# A nanobody against a heme biosynthesis enzyme from Cytophagales

The target is an enzyme of heme biosynthesis from Cytophagales, and the sequence used here may be just one of its domains.

Target sequence: MANLNRISQLLDYINEDPDDPFNFYALAIEYQQQDKNRAKEYFELLLERFPLYLPTYFHAAVCFIEWQEFAKAGQIYKKGITLAQQQGNQHAERELRNAYLNFQLEYED

The binding site lies mostly on helices. It combines nonpolar and aromatic residues, including Leu11, Phe24 and Tyr42, with charged ones such as Asp12, Arg38, Glu41, Glu48 and Arg49. The binder is a nanobody that meets this surface mainly through its loops CDR1, CDR2 and CDR3.

Starting nanobody: QVQLVESGGGLVQAEGSLRLSCLVSGDISNVLFMGWYRQAPGKQREFVARILNVGSITYADSVRGRFTISKDNSKKTLYLQMGSLQPEDTAVYYCRLDSVVEYWGQGTQVTVSS

Computed backbone of the complex, before any changes:
Amino acid sequence: MANLNRISQLLDYINEDPDDPFNFYALAIEYQQQDKNRAKEYFELLLERFPLYLPTYFHAAVCFIEWQEFAKAGQIYKKGITLAQQQGNQHAERELRNAYLNFQLEYED
Amino acid sequence: QVQLVESGGGLVQAEGSLRLSCLVSGDISNVLFMGWYRQAPGKQREFVARILNVGSITYADSVRGRFTISKDNSKKTLYLQMGSLQPEDTAVYYCRLDSVVEYWGQGTQVTVSS
Repeated sequence: MANLNRISQLLDYINEDPDDPFNFYALAIEYQQQDKNRAKEYFELLLERFPLYLPTYFHAAVCFIEWQEFAKAGQIYKKGITLAQQQGNQHAERELRNAYLNFQLEYED
Repeated sequence: QVQLVESGGGLVQAEGSLRLSCLVSGDISNVLFMGWYRQAPGKQREFVARILNVGSITYADSVRGRFTISKDNSKKTLYLQMGSLQPEDTAVYYCRLDSVVEYWGQGTQVTVSS
């Protein structure tokens, strides 16, 4: 099971500040190993409601790869790279491009 | 203990309307959202609509503009107003409450005839 105290705390934070994507992101991370369906839904909520929150893209893509949803993972990487470019975030762009290349070599042909 | 009971399903003609209700009983602290999901025969359960406890609403693309989610906190009831129904909307509809753990109702059948 995920850490129930931390999850309860994150839910309180979300109710107090529902426009801060970090709390939804942390919630998705709490579930990623223990309840993939809830984590998947939280990542999809992040991508829909907070599409400009760059940290989502790297971590969500890794999770979707683990869940064998390769088409989705590829889409997430490409959107994340575009977003990193638009935000001028060269470090994130480089990290996302490298991760996407490794993904393509291993899972796309 | 939280329980969710759906009602309002039934048989309806294409282009018709239905309103589903979901009565919540028990202690409902730490709610993130409530929502509706559906499962057609032989298919996976799919998202229909959700309303965050703080009010933000999201719809699946397939129902946007035709369905409306709402809640009445005084009656502890979640609603799904379904309009312009099509045979493709035929499914068992489930209410969900997302909290520290998730709760599901038993489902209510909606059948749309052509």

Residues are numbered sequentially along each chain, without an antibody numbering scheme. All structures and outcomes here are computed, and none comes from a measurement. Every substitution is in the nanobody, and each mutant is made from and compared with the working design, the best one so far.

## CDR2 and the target's Arg49

Problem: Leu52 in CDR2 rests against the target's Phe24 and Arg49. Does Leu52Trp leave predicted binding intact?

Solution: No, it is predicted to impair binding severely, and the starting design stays. The mutant cannot be placed reliably on the target. The large indole ring probably does not fit the space that leucine occupies.

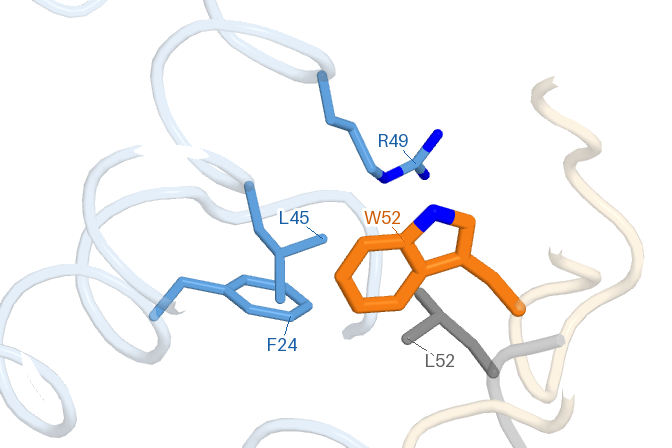
Leu52Trp near the target's Phe24, Leu45 and Arg49, with the old side chain gray, the new one orange and target residues blue. In every panel, a dashed line is a polar contact in that particular model; the text follows the consensus of the predictions, so the two can differ.

Problem: Ser56, also in CDR2, touches the target's Arg49. Does Ser56Tyr compromise predicted binding?

Solution: No, it is a predicted improvement, and this mutant becomes the working design. Tyr56 lies against Arg49, while the nanobody's Leu52 trades that arginine for the target's Leu45. An aromatic ring probably offers the long, flat-tipped arginine a better surface than serine does.

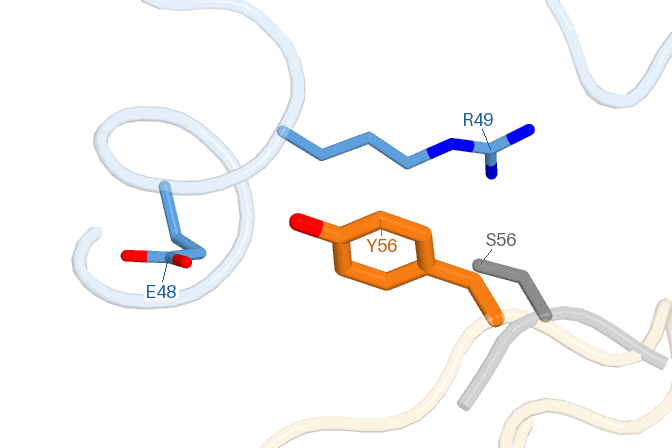
Ser56Tyr beside the target's Glu48 and Arg49.

## CDR1 and the target's first helix

Problem: Asn30 in CDR1 hydrogen-bonds to the target's Ser8 and Asp12 and touches Leu11. Val101 in CDR3 only grazes the target's Arg38. Can Asn30Arg with Val101Tyr be regarded as beneficial in the model?

Solution: Yes, the pair is predicted to be beneficial, and both are carried forward. Arg30 lies along Ser8 and Leu11 and forms a salt bridge with Asp12, whereas Tyr101 merely brushes the target's Leu4 and Arg38. The charge pair is a plausible explanation, but neither substitution is tested alone.

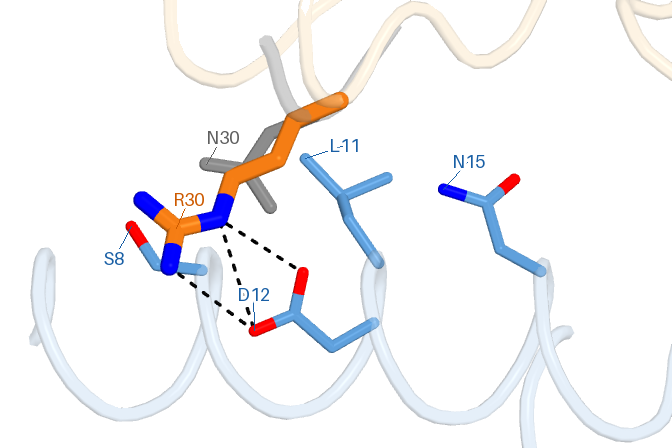
Asn30Arg with the target's Ser8, Leu11, Asp12 and Asn15.

Problem: Arg30 now reaches the target's Ser8, Leu11 and Asp12, and Phe33 in CDR1 lightly touches the target's Glu41 and Tyr42. Would a mutant with Arg30Ser and Phe33Leu be preferred for predicted binding?

Solution: No, the working design is expected to bind better and is kept. Ser30 still touches Leu11, but only a hydrogen bond to Asp12 replaces the salt bridge. Leu33 stays marginal, and the nanobody's Asp98 loses packing against Tyr42 and sits near the like-charged Glu41. Either substitution could be responsible.

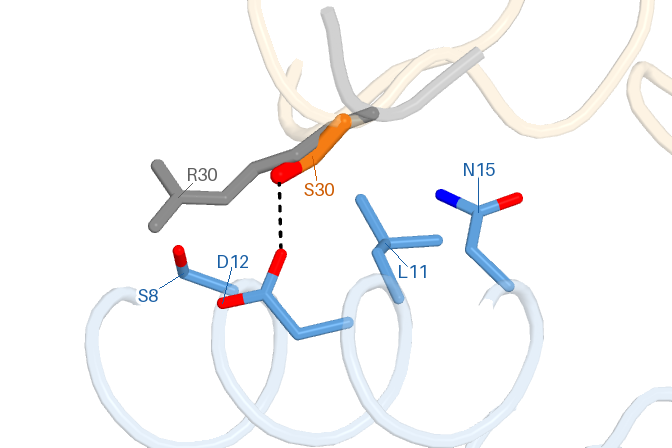
Arg30Ser with the target's Ser8, Leu11, Asp12 and Asn15.

Problem: Leu32 in CDR1 nestles among the target's Leu11, Ile14, Phe24 and Tyr42. With Leu32Ile, would the modelled nanobody hold on more firmly?

Solution: No, it is predicted to hold less firmly, so leucine stays. Ile32 keeps its other partners but loses Phe24. The nanobody's Arg30 also slips off the target's Ser8, and its Val100 gains the target's Leu11 but loses a backbone hydrogen bond to Tyr31. These shifts in neighbors may matter as much as the lost Phe24 contact.

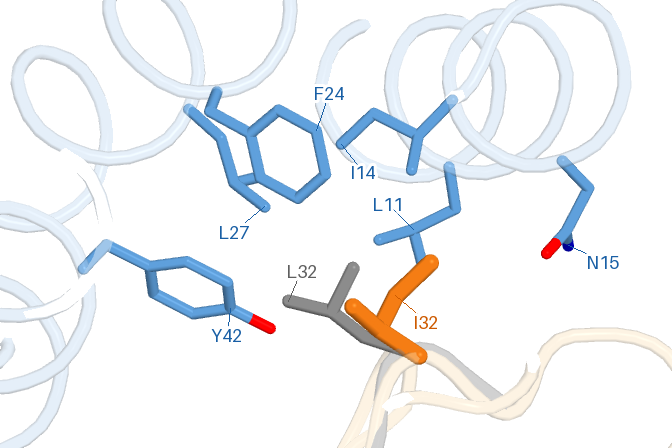
Leu32Ile among the target's Leu11, Ile14, Asn15, Phe24, Leu27 and Tyr42.

## CDR3 around the target's Arg38, and the CDR2 edge

Problem: Glu102 in CDR3 lies against the target's Arg38 and close to the like-charged Asp35. True or false: Glu102Gln would favor predicted binding.

Solution: False; it is predicted to disfavor binding strongly, and glutamate stays. No dependable complex emerges. The negative charge may help offset Arg38 despite the nearby Asp35, though the contacts alone do not explain so large a loss.

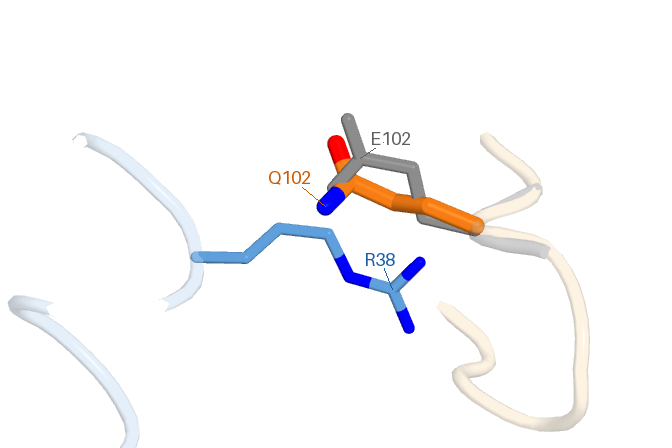
Glu102Gln near the target's Arg38, with the mutant laid onto the earlier design's pose.

Problem: Tyr56 in CDR2 leans on the target's Arg49. Does Tyr56Gln leave predicted binding intact?

Solution: No, it impairs predicted binding, and tyrosine is retained. Gln56 still touches Arg49 and even adds a hydrogen bond to it, but the nanobody's Leu52 loses the target's Phe24. The ring's broad surface seems to be worth more here than the extra polar bond.

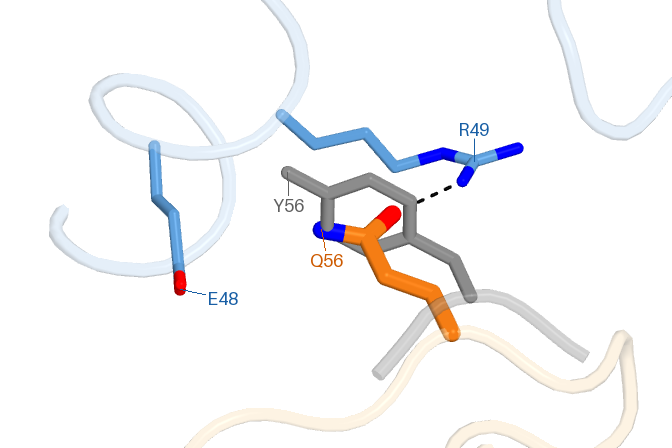
Tyr56Gln beside the target's Glu48 and Arg49.

Problem: In CDR3, Ser99 and Val100 both form backbone hydrogen bonds with the target's Arg38. Val100 makes another with the target's Tyr31 and touches Ser8. Do Ser99Thr and Val100Ile together compromise predicted binding?

Solution: No, the mutant roughly matches the working design in the prediction, and neither substitution is adopted. The backbone bonds all survive, and Ile100 adds a contact with the target's Ile7. Bonds that rely on the main chain can plausibly tolerate such modest side-chain changes.

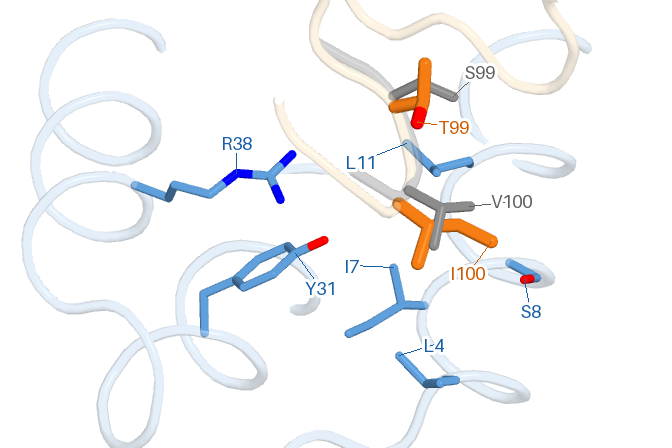
Val100Ile and Ser99Thr with the target's Leu4, Ile7, Ser8, Leu11, Tyr31 and Arg38.

Problem: Arg96 in CDR3 forms a salt bridge with the target's Glu41 but sits near the target's positive Arg38. Can Arg96Ser be regarded as beneficial in the model?

Solution: No, it is predicted to be detrimental, so arginine stays. Ser96 makes no lasting contact with the target, and the nanobody's Glu102 now lies near Glu41 instead of Asp35. The salt bridge probably outweighs any repulsion from Arg38, and it may also keep the two glutamates from facing each other unshielded.

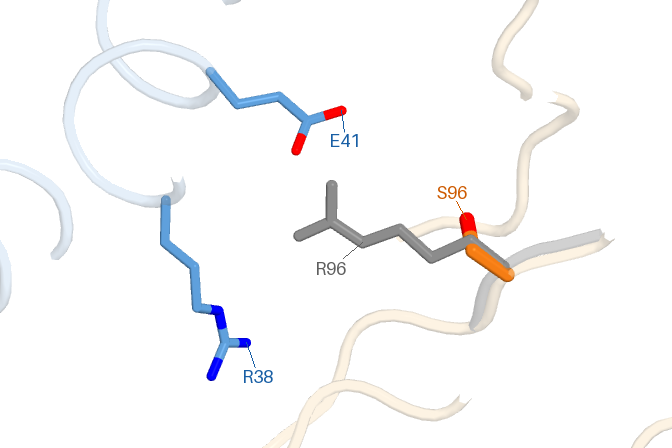
Arg96Ser near the target's Arg38 and Glu41.

Problem: Asp98 in CDR3 forms a salt bridge with the target's Arg38, and it both hydrogen-bonds to and presses against the target's Tyr42. Would the Asp98Leu mutant be preferred for predicted binding?

Solution: No, the working design is expected to bind far better and remains in place. The mutant finds no convincing position on the target. Leucine can neither pair with a charge nor accept a side-chain hydrogen bond, which probably leaves both polar partners unsatisfied.

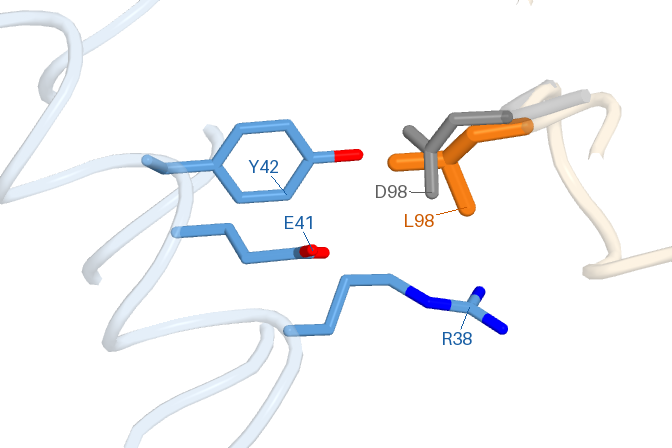
Asp98Leu with the target's Arg38, Glu41 and Tyr42.

Problem: Back in CDR2, Tyr56 rests on the target's Arg49. With Tyr56Pro, would the modelled nanobody hold on more firmly?

Solution: No, it is predicted to hold much less firmly, and tyrosine stays. The model cannot settle on a binding arrangement. Proline removes the aromatic surface and also constrains the backbone, which may distort CDR2.

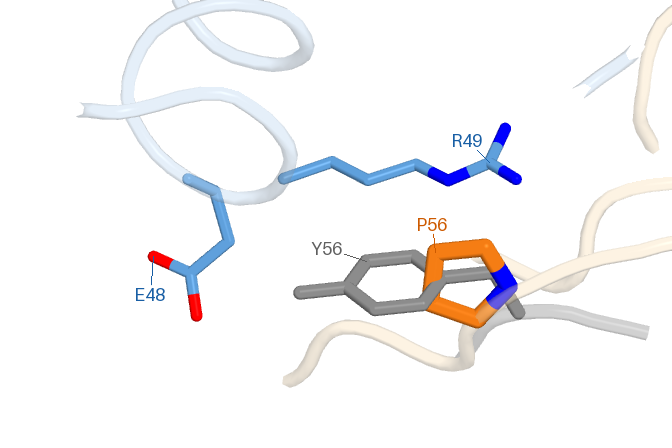
Tyr56Pro near the target's Glu48 and Arg49, with the mutant laid onto the earlier design's pose.

Problem: Leu52 in CDR2 contacts the target's Phe24, Leu45 and Arg49. True or false: Leu52Ile would favor predicted binding.

Solution: False; it disfavors predicted binding, so leucine is kept. Ile52 touches only Leu45, and the nanobody's Thr58 loses the target's Glu48. Together with the tryptophan mutant, this suggests that the spot selects for shape as well as nonpolar character.

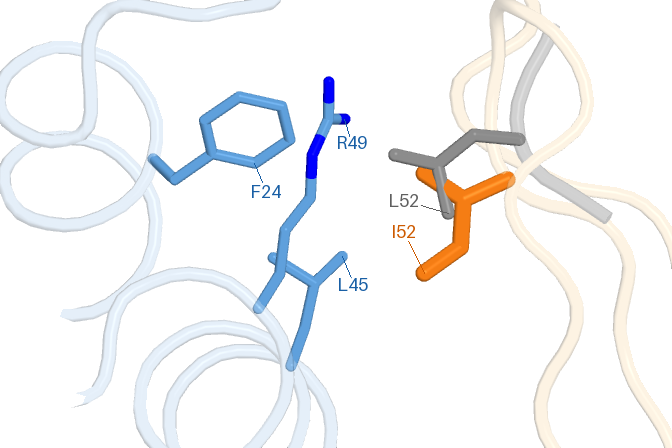
Leu52Ile with the target's Phe24, Leu45 and Arg49.

Problem: Thr58 in CDR2 sits against the target's Glu48. Does Thr58Ser leave predicted binding intact?

Solution: Yes, and it improves the prediction, making this the new working design. Ser58 hydrogen-bonds to Glu48 where threonine only touched it. Losing the methyl group probably frees the hydroxyl to turn toward the carboxylate.

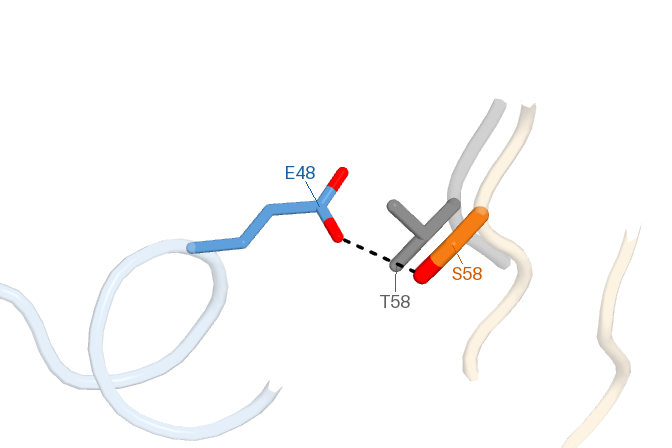
Thr58Ser beside the target's Glu48.

Problem: Ser99 in CDR3 binds the target's Arg38 through a backbone hydrogen bond. Does Ser99Ala compromise predicted binding?

Solution: No, predicted binding is about the same, and serine stays. Ala99 makes the same backbone bond, so the serine hydroxyl appears to contribute little.

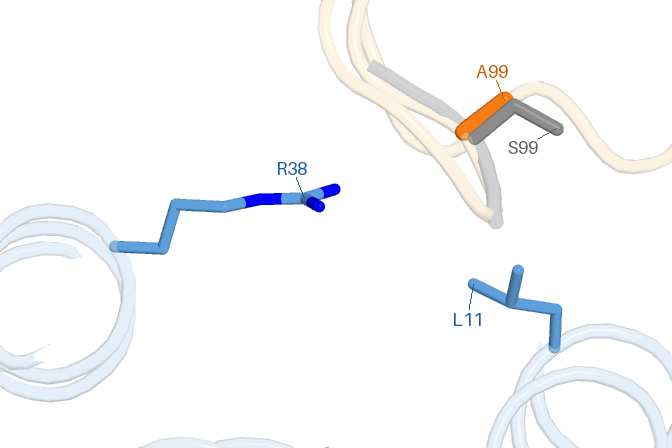
Ser99Ala with the target's Leu11 and Arg38.

## Across the CDR loops

Problem: In CDR1, Arg30 pairs with the target's Asp12, Leu32 touches the target's Leu11, Ile14 and Tyr42, and Phe33 also meets Tyr42. Arg50 in CDR2 forms a salt bridge with the target's Glu41. Can Arg30Asn, Leu32Ile, Phe33Ile and Arg50His together be regarded as beneficial in the model?

Solution: No, the combination is predicted to be highly detrimental and is discarded. It yields no trustworthy placement. Removing two salt-bridging arginines is a likely cause, and Leu32Ile is already unfavorable alone, but the loss cannot be divided among the substitutions.

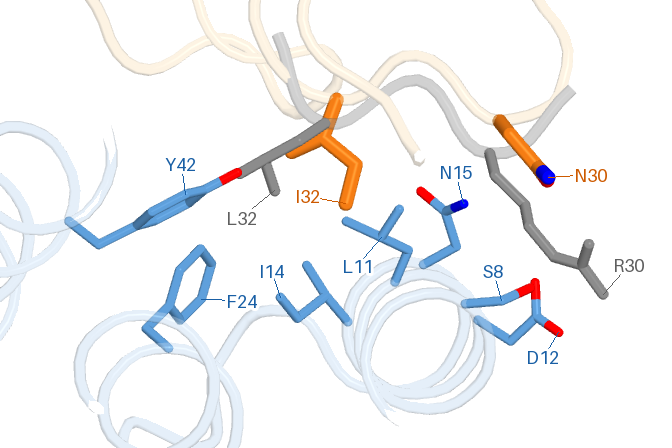
Leu32Ile and Arg30Asn with the target's Ser8, Leu11, Asp12, Ile14, Asn15, Phe24 and Tyr42.

Problem: Leu32 touches the target's Leu11, Ile14 and Tyr42, and Val54 in CDR2 touches the target's Pro18. Asp98 engages the target's Arg38 and Tyr42, while Val100 meets the target's Ile7 and Ser8 and makes backbone bonds to Tyr31 and Arg38. Would a mutant with Leu32Val, Val54Ala, Asp98Glu and Val100Leu be preferred for predicted binding?

Solution: Yes, it is expected to bind better, and all four substitutions enter the working design. Val32 keeps only Tyr42, Ala54 still touches Pro18, and Glu98 preserves the aspartate's interactions. Leu100 lies against the target's Leu4 and Ile7, retaining the backbone bond to Arg38 but not to Tyr31. The nanobody's Arg30 now hydrogen-bonds to Ser8. With several contacts lost, the gain has no clear structural explanation, and no single substitution can be credited.

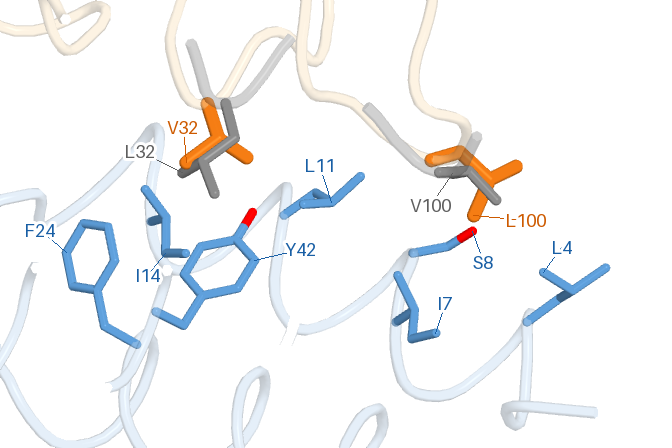
Val100Leu and Leu32Val with the target's Leu4, Ile7, Ser8, Leu11, Ile14, Phe24 and Tyr42.

Problem: Phe33 rests on the target's Glu41 and Tyr42, and Ser58 hydrogen-bonds to the target's Glu48. Ser99 and Leu100 make backbone bonds to the target's Arg38, with Leu100 also touching Leu4 and Ile7. With Phe33Tyr, Ser58Tyr, Ser99Asn and Leu100Gln, would the modelled nanobody hold on more firmly?

Solution: No, it is predicted to hold far less firmly, and the working design stands. The nanobody docks differently: Tyr58 meets the target's Gln32, His59 and Val62, and Gln100 meets the target's Asp20 and Phe22. Tyr33 and Asn99 make only glancing contacts. Added bulk at position 58 and polarity at position 100 may both disfavor the original site, but their effects are not separated.

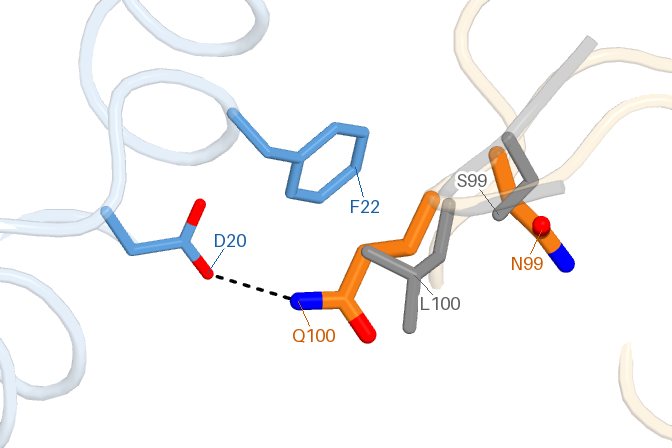
Leu100Gln and Ser99Asn near the target's Asp20 and Phe22, with the two nanobodies superimposed.

Problem: Leu52 touches the target's Phe24 and Leu45, and Tyr56 lies on the target's Arg49. Leu100 meets the target's Leu4, Ile7 and Arg38, while Tyr101 only skims Leu4 and Arg38. True or false: Leu52Ile, Tyr56Arg, Leu100His and Tyr101Phe together would favor predicted binding.

Solution: False; they are predicted to disfavor it heavily, and none is kept. No credible bound arrangement is found. Leu52Ile is unfavorable alone, Arg56 would face another positive charge, and His100 would bring polarity to a nonpolar patch. Any of these could contribute.

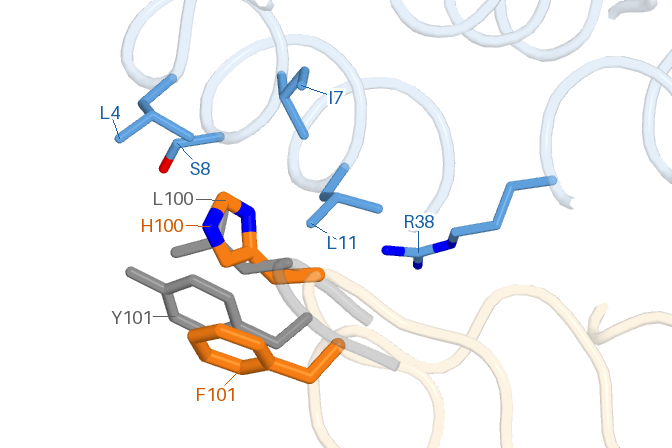
Leu100His and Tyr101Phe with the target's Leu4, Ile7, Ser8, Leu11 and Arg38.

Problem: Arg96 still pairs with the target's Glu41, close to the target's Arg38. Does Arg96Gly leave predicted binding intact?

Solution: No, it impairs predicted binding, and arginine stays. Gly96 has no stable contact with the target. The nanobody's Val32, Phe33 and Leu100 pick up the target's Phe24, Leu45 and Leu11, respectively, but this packing apparently cannot replace the salt bridge, which the serine mutant also lacks.

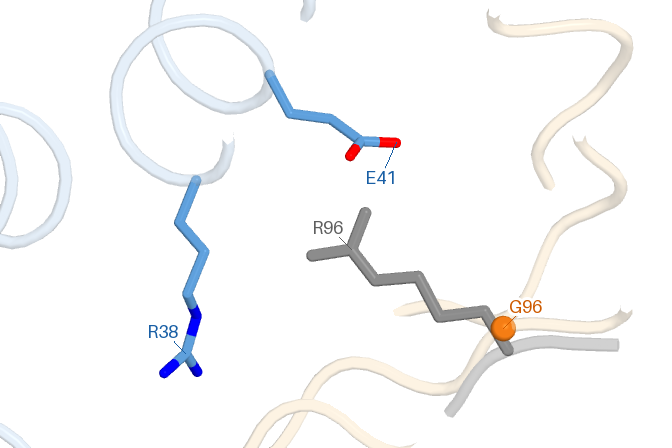
Arg96Gly near the target's Arg38 and Glu41.

## The whole interface

The best design overall carries Asn30Arg, Leu32Val, Val54Ala, Ser56Tyr, Thr58Ser, Asp98Glu, Val100Leu and Val101Tyr. It is predicted to bind far better than the starting nanobody, with moderate confidence in the modelled interface.

Final nanobody: QVQLVESGGGLVQAEGSLRLSCLVSGDISRVVFMGWYRQAPGKQREFVARILNAGYISYADSVRGRFTISKDNSKKTLYLQMGSLQPEDTAVYYCRLESLYEYWGQGTQVTVSS

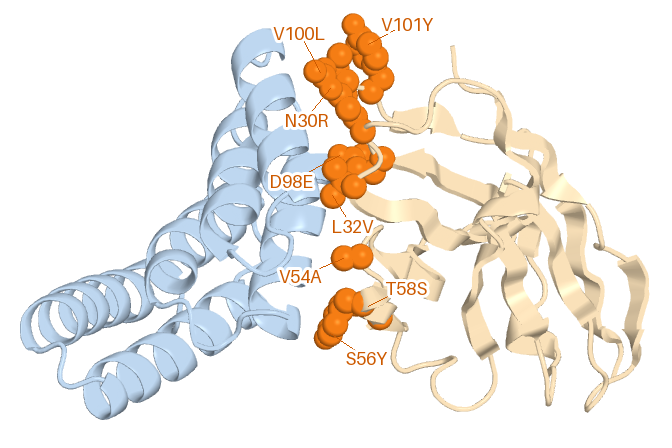
The final complex, with the target pale blue, the nanobody pale orange and side chains that differ from the start shown as orange spheres.

Above all, the predictions favor complementary charges around the target's Arg38 and Glu41. On the nanobody, that means aspartate or glutamate at position 98, glutamate at 102 and arginine at 96. Its Arg50 and framework Tyr37 also engage Glu41, though neither is tested alone. Arginine at 30 appears to suit the target's Asp12, on evidence from combined substitutions.

In CDR2, the predictions favor leucine at 52 against the target's Phe24 and Leu45, tyrosine at 56 against Arg49, and serine at 58 to hydrogen-bond with Glu48. Position 99 works through its backbone and accepts small residues. Position 100 appears to suit an aliphatic side chain near the target's Leu4 and Ile7. Position 32 is nonpolar in every mutant, but its best shape may depend on its neighbors.

The predictions disfavor removing the charge at 96, 98 or 102, putting tryptophan or isoleucine at 52, replacing Tyr56 with glutamine or proline, and making Leu32Ile on its own. An added hydrogen bond or packing contact is not enough to expect tighter binding when a salt bridge or a well-fitted side chain is lost.